# Remodelling a minibinder against HypA

HypA is a bacterial maturation factor that helps deliver nickel to hydrogenases. The site considered here comprises a helix near its N terminus and the neighbouring C-terminal strand.

Target sequence: MHEGAIIHSIFETAKTIKEKENLKEISKIKIIVGQMHQVVEEIMFMYFDFMKKEYEGFENSELKIENINIKILCNHCGKTSEINEPVFVCPHCGSMETEIIAGNELHIASLEGMQNS

Starting binder, 64 residues: VSLDDVRFDPDDPEVVAIRSVRGGRFTLTFAVPPNWTILPADPMEREPLPDGSALTRYRAVRPQ

The predicted pose of the binder on its target:
């Protein structure tokens, strides 16, 4: 499932960071998710709470999600626009020659916790 | 060093992290090139900072 695969990737990335940075416990994972991914936050939290028990040092962690709206640049008129749906027509001139400049974000923004002494 | 000052080379983009520590608690914060997905896991370079925090650079790899 889409949300499940995202959460799995987040934990695998965070696990690698935890190991490479020699961290003891993760208490908070903040992620940024662009609207292009069309995630359902309730499902994201459900997978997070289930999967955190399988990752050493993440058992008491919490997920925080920050959403990013889609922005397009029109290559015809040069204007940028925020859009609510993945319909890539410039609202200023009607051109379909647009490029996505925000809304594909999917990454860890921060980790918090306890480090090893 | 402020994450707002991070500049990204479009030909060789990097992910930058700042690790801050207070009494055994840490915060690790990332600056990521705009419109990117999923951080790479392998740090390339680590630089300690005067306040006890550290700057880490990760090679940014666009997911397939």
């Amino acid at each position: 499932m889409h949300e499940g695969a995202i959460i799995h990737s987040i934990f695998e990335t965070a696990k690698t960071i935890k190991e490479k940075e020699n961290l003891k416990e993760i208490s908070k994972i903040k992620i940024i998710v662009g609207q292009m991914h069309q995630v359902v936050e309730e499902i994201m939290f459900m997978y997070f709470d289930f999967m955190k028990k399988e990752y050493e040092g993440f058992e008491n962690s919490e997920l925080k999600i920050e959403n990013i709206n889609i922005k397009i640049l029109c290559n015809h008129c040069g204007k940028t626009s925020e859009i609510n749906e993945p319909v890539f027509v410039c609202p200023h001139c009607g051109s379909m020659e647009t490029e996505i400049i925000a809304g594909n974000e999917l990454h860890i923004a921060s980790l918090e916790g306890m480090q090893n002494s | 060093v402020s994450l707002d000052d991070v500049r990204f080379d479009p030909d060789d983009p990097e992910v930058v992290a700042i690790r801050s520590v207070r009494g055994g608690r840490f915060t690790l914060t990332f600056a990521v090139p705009p419109n990117w997905t999923i951080l790479p896991a392998d740090p390339m370079e680590r630089e300690p900072l005067p306040d006890g925090s550290a700057l880490t650079r990760y090679r940014a790899v666009r997911p397939q």

Every complex described was modelled, so the binding outcomes are predictions rather than measurements. Each candidate was made from, and compared with, the best design so far, called the reference. HypA residues are marked as the target's; all others belong to the binder.

## 1. N35G

The loop edit N35G was predicted to leave binding about the same. N35 had hydrogen-bonded and packed along target I100 to E105. Glycine gave this up, and W36 and I38 lost their backbone pairing with target L106, suggesting that this arrangement contributed little. The starting design remained the reference.

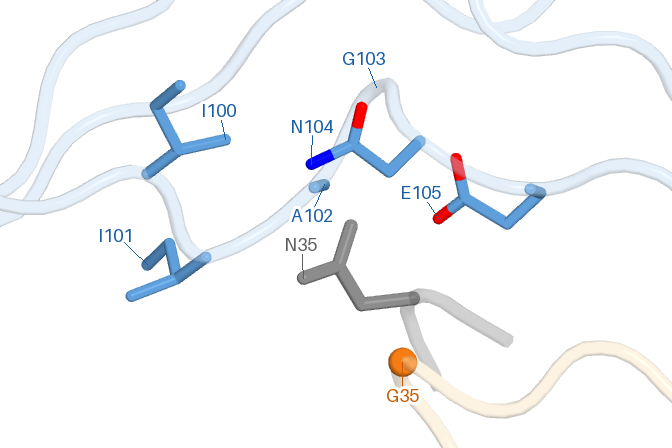
N35G beside target I100 to E105, with the old side chain gray, the new residue orange and the target's residues blue. In every panel, a dashed line is a polar contact in that particular model; some don't hold up in repeat predictions, and the text doesn't count them.

## 2. R25W

R25W, in strand 2, made no appreciable difference to predicted affinity and was set aside. Arginine had hydrogen-bonded to target S27 and touched target M114. Tryptophan lay across both and hydrogen-bonded to target E112, but neighbouring F26 and T27 lost some packing, perhaps cancelling the gain.

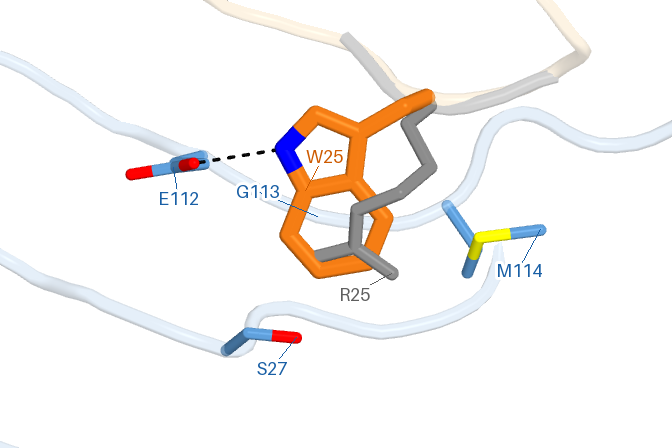
R25W with target S27, E112, G113 and M114.

## 3. F26V/P63L

With F26V/P63L, the candidate was predicted to bind better and became the reference. In strand 2, valine covered less surface than phenylalanine but kept the backbone bond to target G113 and the packing against target L23 and Q115. Near the C terminus, leucine reached target L106, where proline had made no lasting contact. R25 also gained a salt bridge to target E112. Either edit could have been responsible.

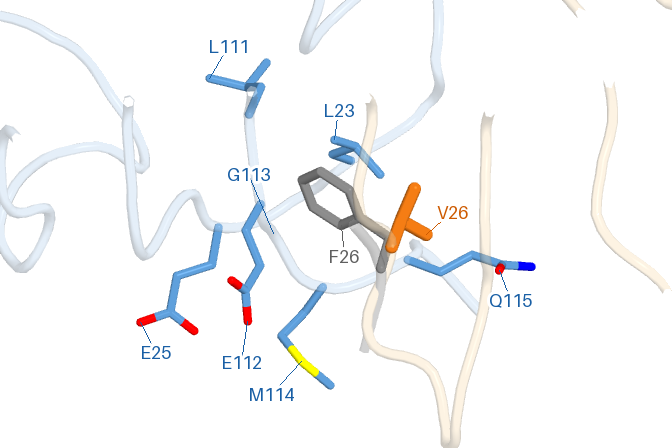
F26V among target L23, E25 and L111 to Q115.

## 4. R19H/I38M

R19H/I38M gave a poorer predicted binder and was dropped. In strand 1, histidine still hydrogen-bonded to target E21 but lacked arginine's salt bridge, and Y58 lost its bond to that glutamate. Methionine in strand 3, like isoleucine, only grazed the target. The disturbance around target E21 was a plausible cause, though the edits were not separated.

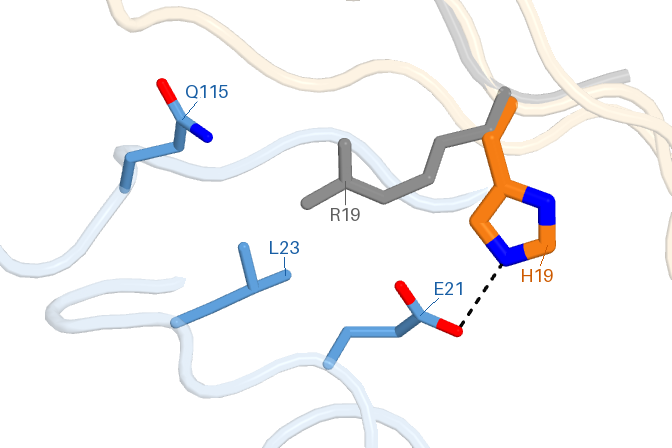
R19H near target E21, L23 and Q115.

## 5. A31R

A31R was expected neither to help nor to hurt, and the reference stood. Neither side chain at this loop position engaged the target steadily. Elsewhere, I38 picked up target I17 while P34 let go of target E105.

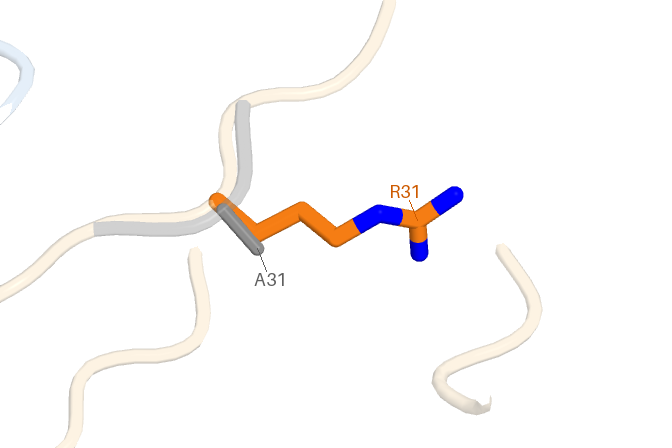
A31R, with no target residue near enough to draw.

## 6. T56I

The strand 5 edit T56I was expected to enhance affinity and was carried forward. Both residues merely brushed target E21, so the contacts did not explain the gain.

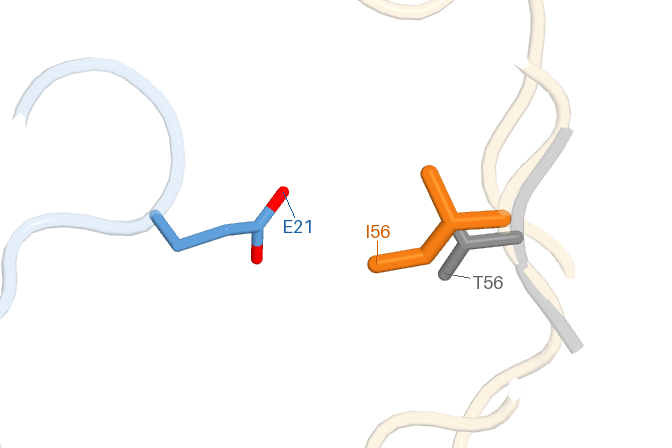
T56I beside target E21.

## 7. V21L/R46K

Predicted binding held level with V21L/R46K, and neither edit was kept. The longer leucine in strand 1 settled against target Q115, while lysine in strand 4 preserved the salt bridge to target E21. Either positive side chain apparently served at position 46.

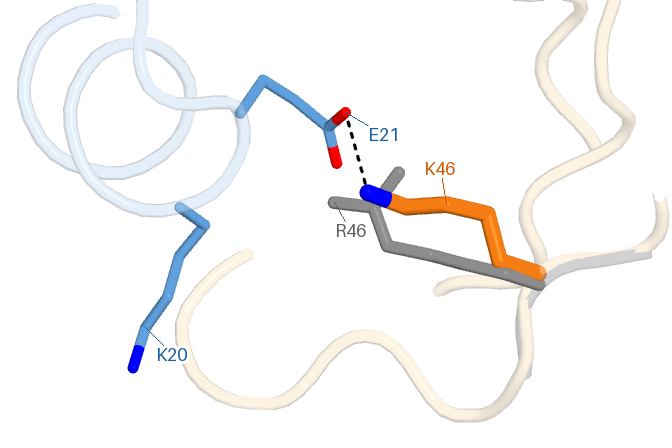
R46K with target K20 and E21.

## 8. Y58E

The Y58E candidate was predicted to bind far worse and was discarded. From strand 5, tyrosine had hydrogen-bonded to target E21, whereas glutamate found no steady partner. Besides removing an aromatic ring, the edit put a negative charge near the carboxylate held by R19 and R46, where repulsion was likely.

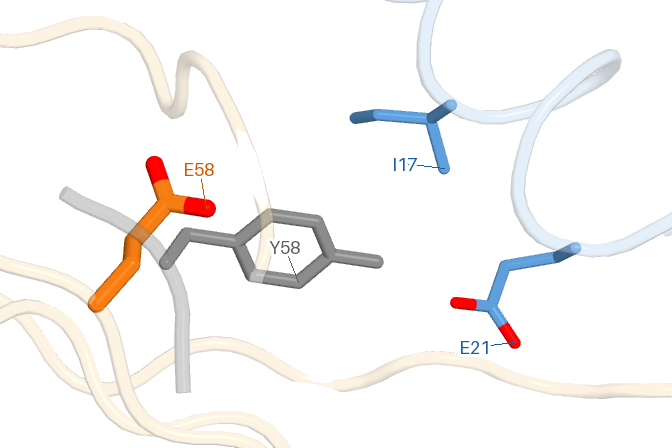
Y58E near target I17 and E21.

## 9. R19L

R19L left expected affinity essentially unchanged, so arginine stayed. Leucine rested against target E21 without the former salt bridge or hydrogen bond to its backbone. The charge at position 19 therefore seemed dispensable, at least when nonpolar packing replaced it.

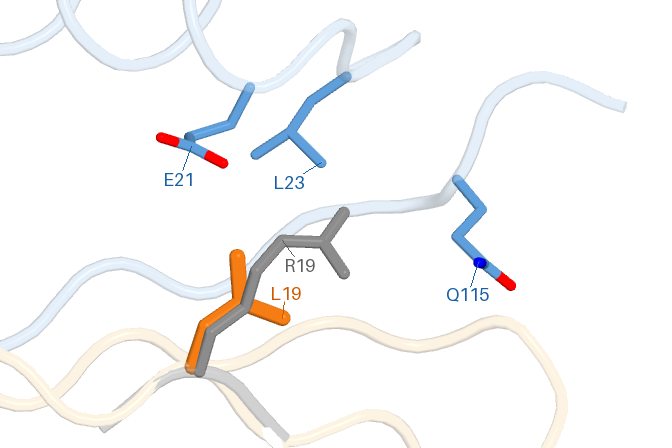
R19L alongside target E21, L23 and Q115.

## 10. V26F/I56Y

Together, V26F/I56Y were expected to reduce affinity sharply and were rejected. Phenylalanine regained its broad contact with the target strand, and tyrosine hydrogen-bonded to target E21. However, R25, L28 and P40 lost packing against target E112, E21 and T16, respectively. The added bulk may have kept the binder from seating well, though neither ring could be blamed alone.

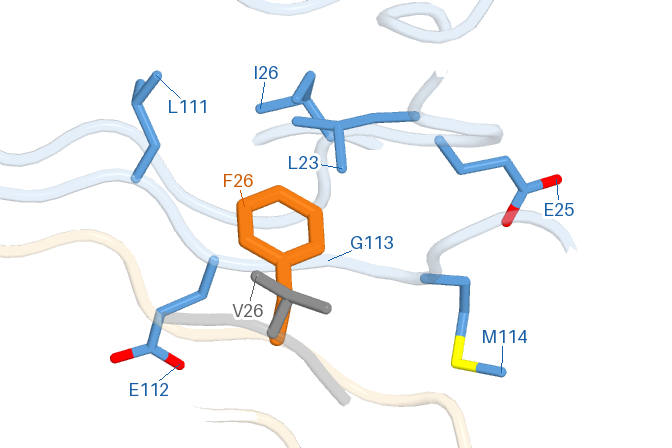
V26F amid target L23, I26 and L111 to M114.

## 11. F30D

F30D, in the loop after strand 2, produced a far poorer predicted binder and went no further. Phenylalanine had packed against target I17, I108, A109 and S110, bridging helix and strand. The aspartate variant could not be placed reliably, so its contacts were unknown, but a small charged group probably suited this hydrophobic patch badly.

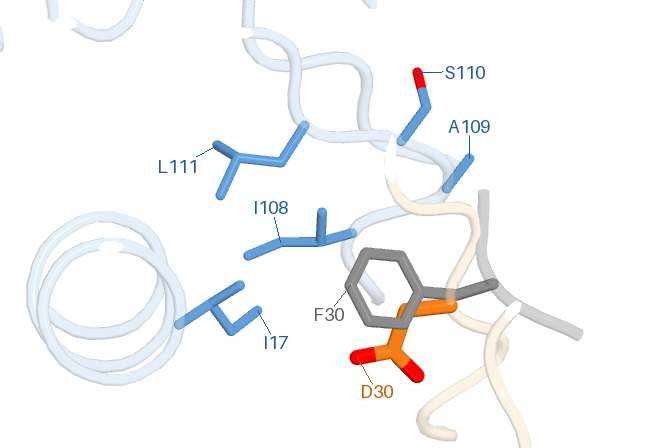
F30D with target I17 and I108 to L111.

## 12. F30Y

F30Y was expected to hurt binding, and phenylalanine was retained. Tyrosine preserved the backbone bond to target A109 and most of the packing, losing that with target S110. Its hydroxyl may have been costly to bury, consistent with a preference for a wholly nonpolar side chain.

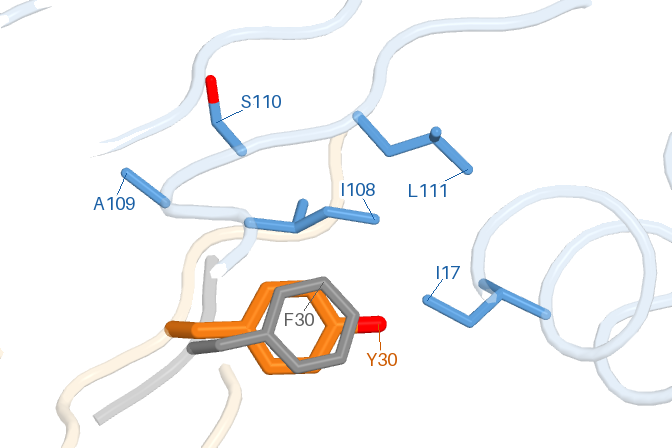
F30Y against target I17 and I108 to L111.

## 13. T29D/P43Q

T29D/P43Q was predicted to bind about as well as the reference, which stayed. Position 29 in strand 2 remained at the fringe of target A109 and S110. In the loop, glutamine had less contact than proline with target K20, and D42 lost its salt bridge to that lysine, at no evident net cost.

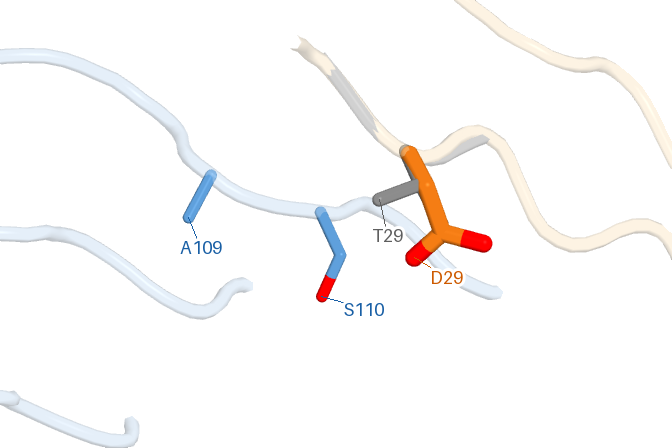
T29D beside target A109 and S110.

## 14. T37I/P40E

No clear shift in predicted affinity followed T37I/P40E, and the pair was left behind. Isoleucine in strand 3 packed against target H37 and L106, where threonine had made only glancing contact. Glutamate surrendered the loop proline's packing against target T13 and T16. These changes may have offset each other.

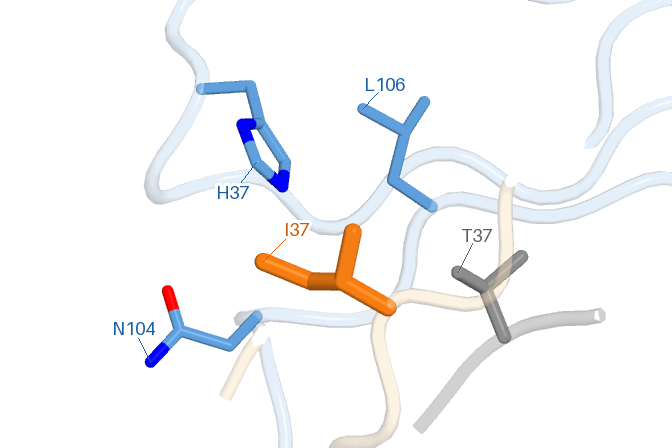
T37I near target H37, N104 and L106, with the old binder superimposed on the new pose.

## 15. L63I

L63I was an equivalent predicted binder and was not adopted. Both isomers leaned on target L106, suggesting that this hydrophobic contact was insensitive to side-chain branching.

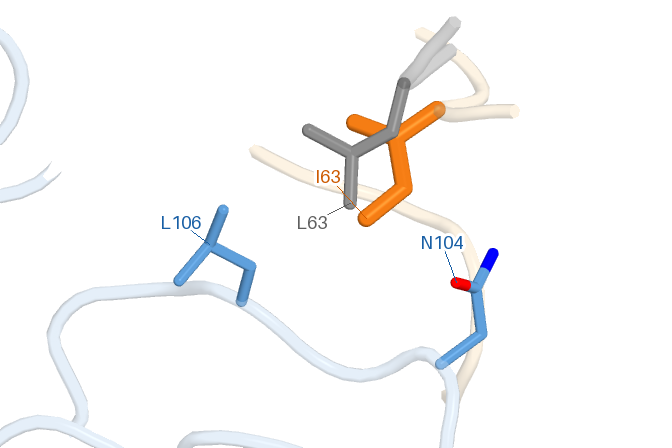
L63I with target N104 and L106.

## 16. R19N

With R19N, the design was predicted to bind worse, so the reference held. Asparagine hydrogen-bonded to target E21 but could not form the salt bridge. Since leucine had been tolerated, lost charge alone was an unlikely explanation. Arginine and leucine may both have supplied aliphatic bulk that asparagine and histidine lacked.

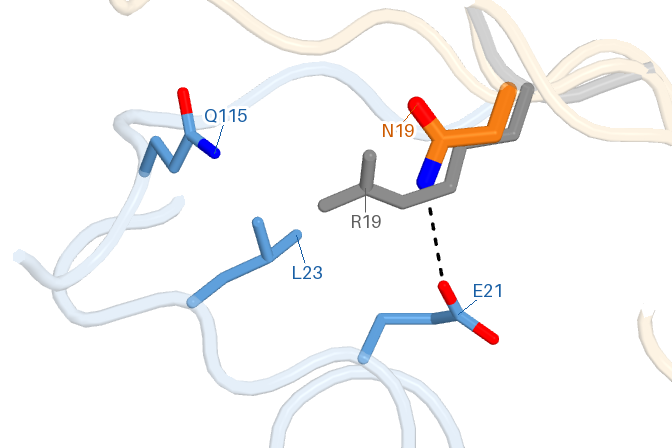
R19N next to target E21, L23 and Q115.

## 17. A31R/P34I

The loop edits A31R/P34I were expected to help, and both entered the reference. Proline had touched target E105; isoleucine instead packed against target I6, I10 and L106 and made a backbone hydrogen bond with the last. Unlike proline, it offered a backbone NH as well as a branched hydrophobic side chain. A31R alone had been neutral earlier, pointing to P34I, although R31 now lay against target H107 and may have contributed.

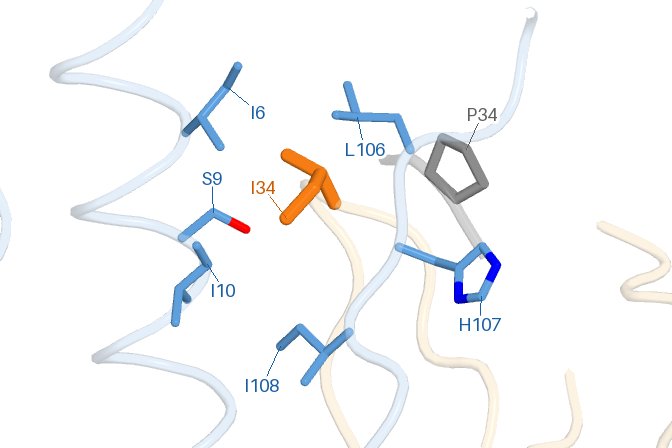
P34I among target I6, S9, I10 and L106 to I108, with the old binder superimposed on the new pose.

## 18. L39D

L39D yielded a better predicted binder and was kept. Both side chains at this loop position only skimmed target K20, while I34 gained contact with target S9. An acid near the lysine may have been electrostatically favourable, but no direct contact established the reason.

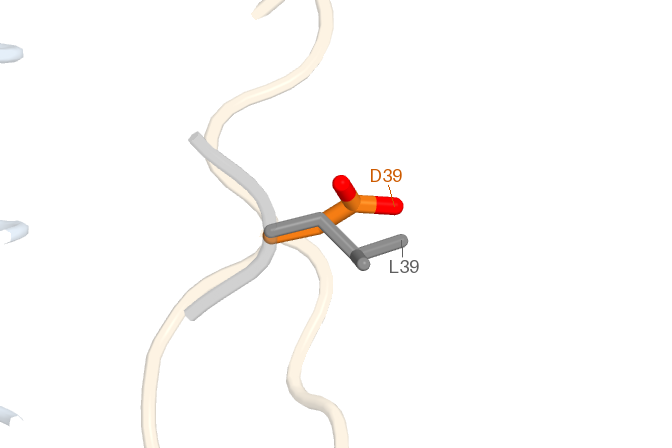
L39D, with no target residue close enough to show.

## 19. A41D/M44A

A41D/M44A was expected to enhance affinity and became the reference. Within the same loop, aspartate came just within reach of target K20, while alanine gave up most of methionine's contact with it. Extra negative charge might again have helped, but the contacts offered no clear explanation, and neither edit was tested alone.

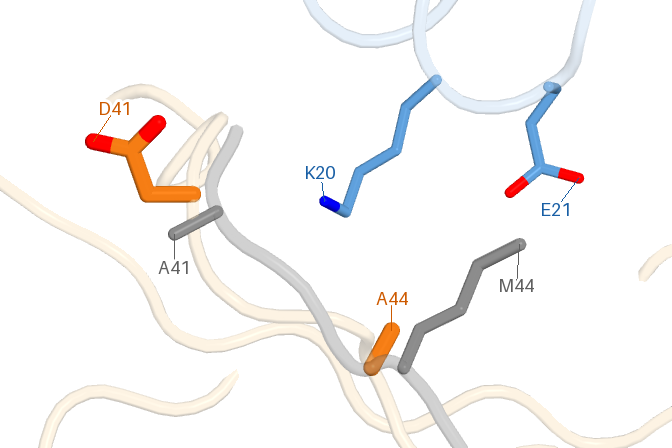
A41D/M44A near target K20 and E21.

## The final design and what HypA wants

Candidate 19 was the best overall, carrying F26V/A31R/P34I/L39D/A41D/M44A/T56I/P63L. It was predicted to bind far better than the start, with a confidently modelled interface.

Final sequence: VSLDDVRFDPDDPEVVAIRSVRGGRVTLTFRVPINWTIDPDDPAEREPLPDGSALIRYRAVRLQ

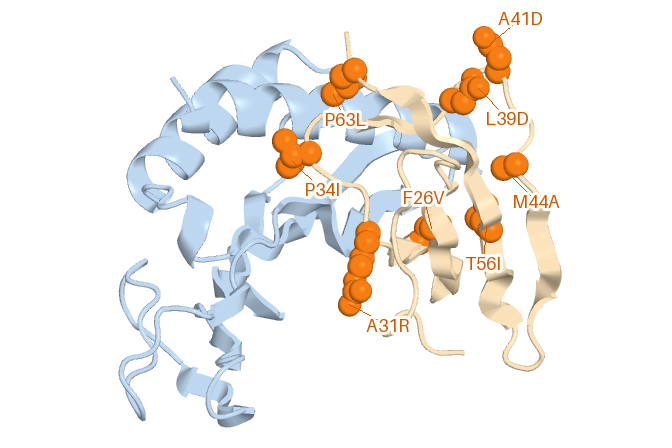
The final complex, with the target pale blue, the binder pale orange and side chains that differ from the start as orange spheres.

The predictions favoured a binder that paired its backbone with the target strand, through G24, V26, L28, F30, V32 and I34, while covering the adjacent helix. Hydrophobic side chains bridged the two: phenylalanine at 30 against target I17 and I108, and isoleucine at 34 against target I6, I10 and L106.

Around target E21, the models favoured tyrosine at 58, accepted either positive residue at 46, and tolerated arginine or leucine at 19. The preferred designs also had valine at 26, isoleucine at 56, an aliphatic residue at 63 and an acidic loop near target K20, though the reasons were less certain.

The predictions argued against charge or a hydroxyl at 30, an acid at 58, a short polar residue at 19, and aromatic rings at 26 and 56 together.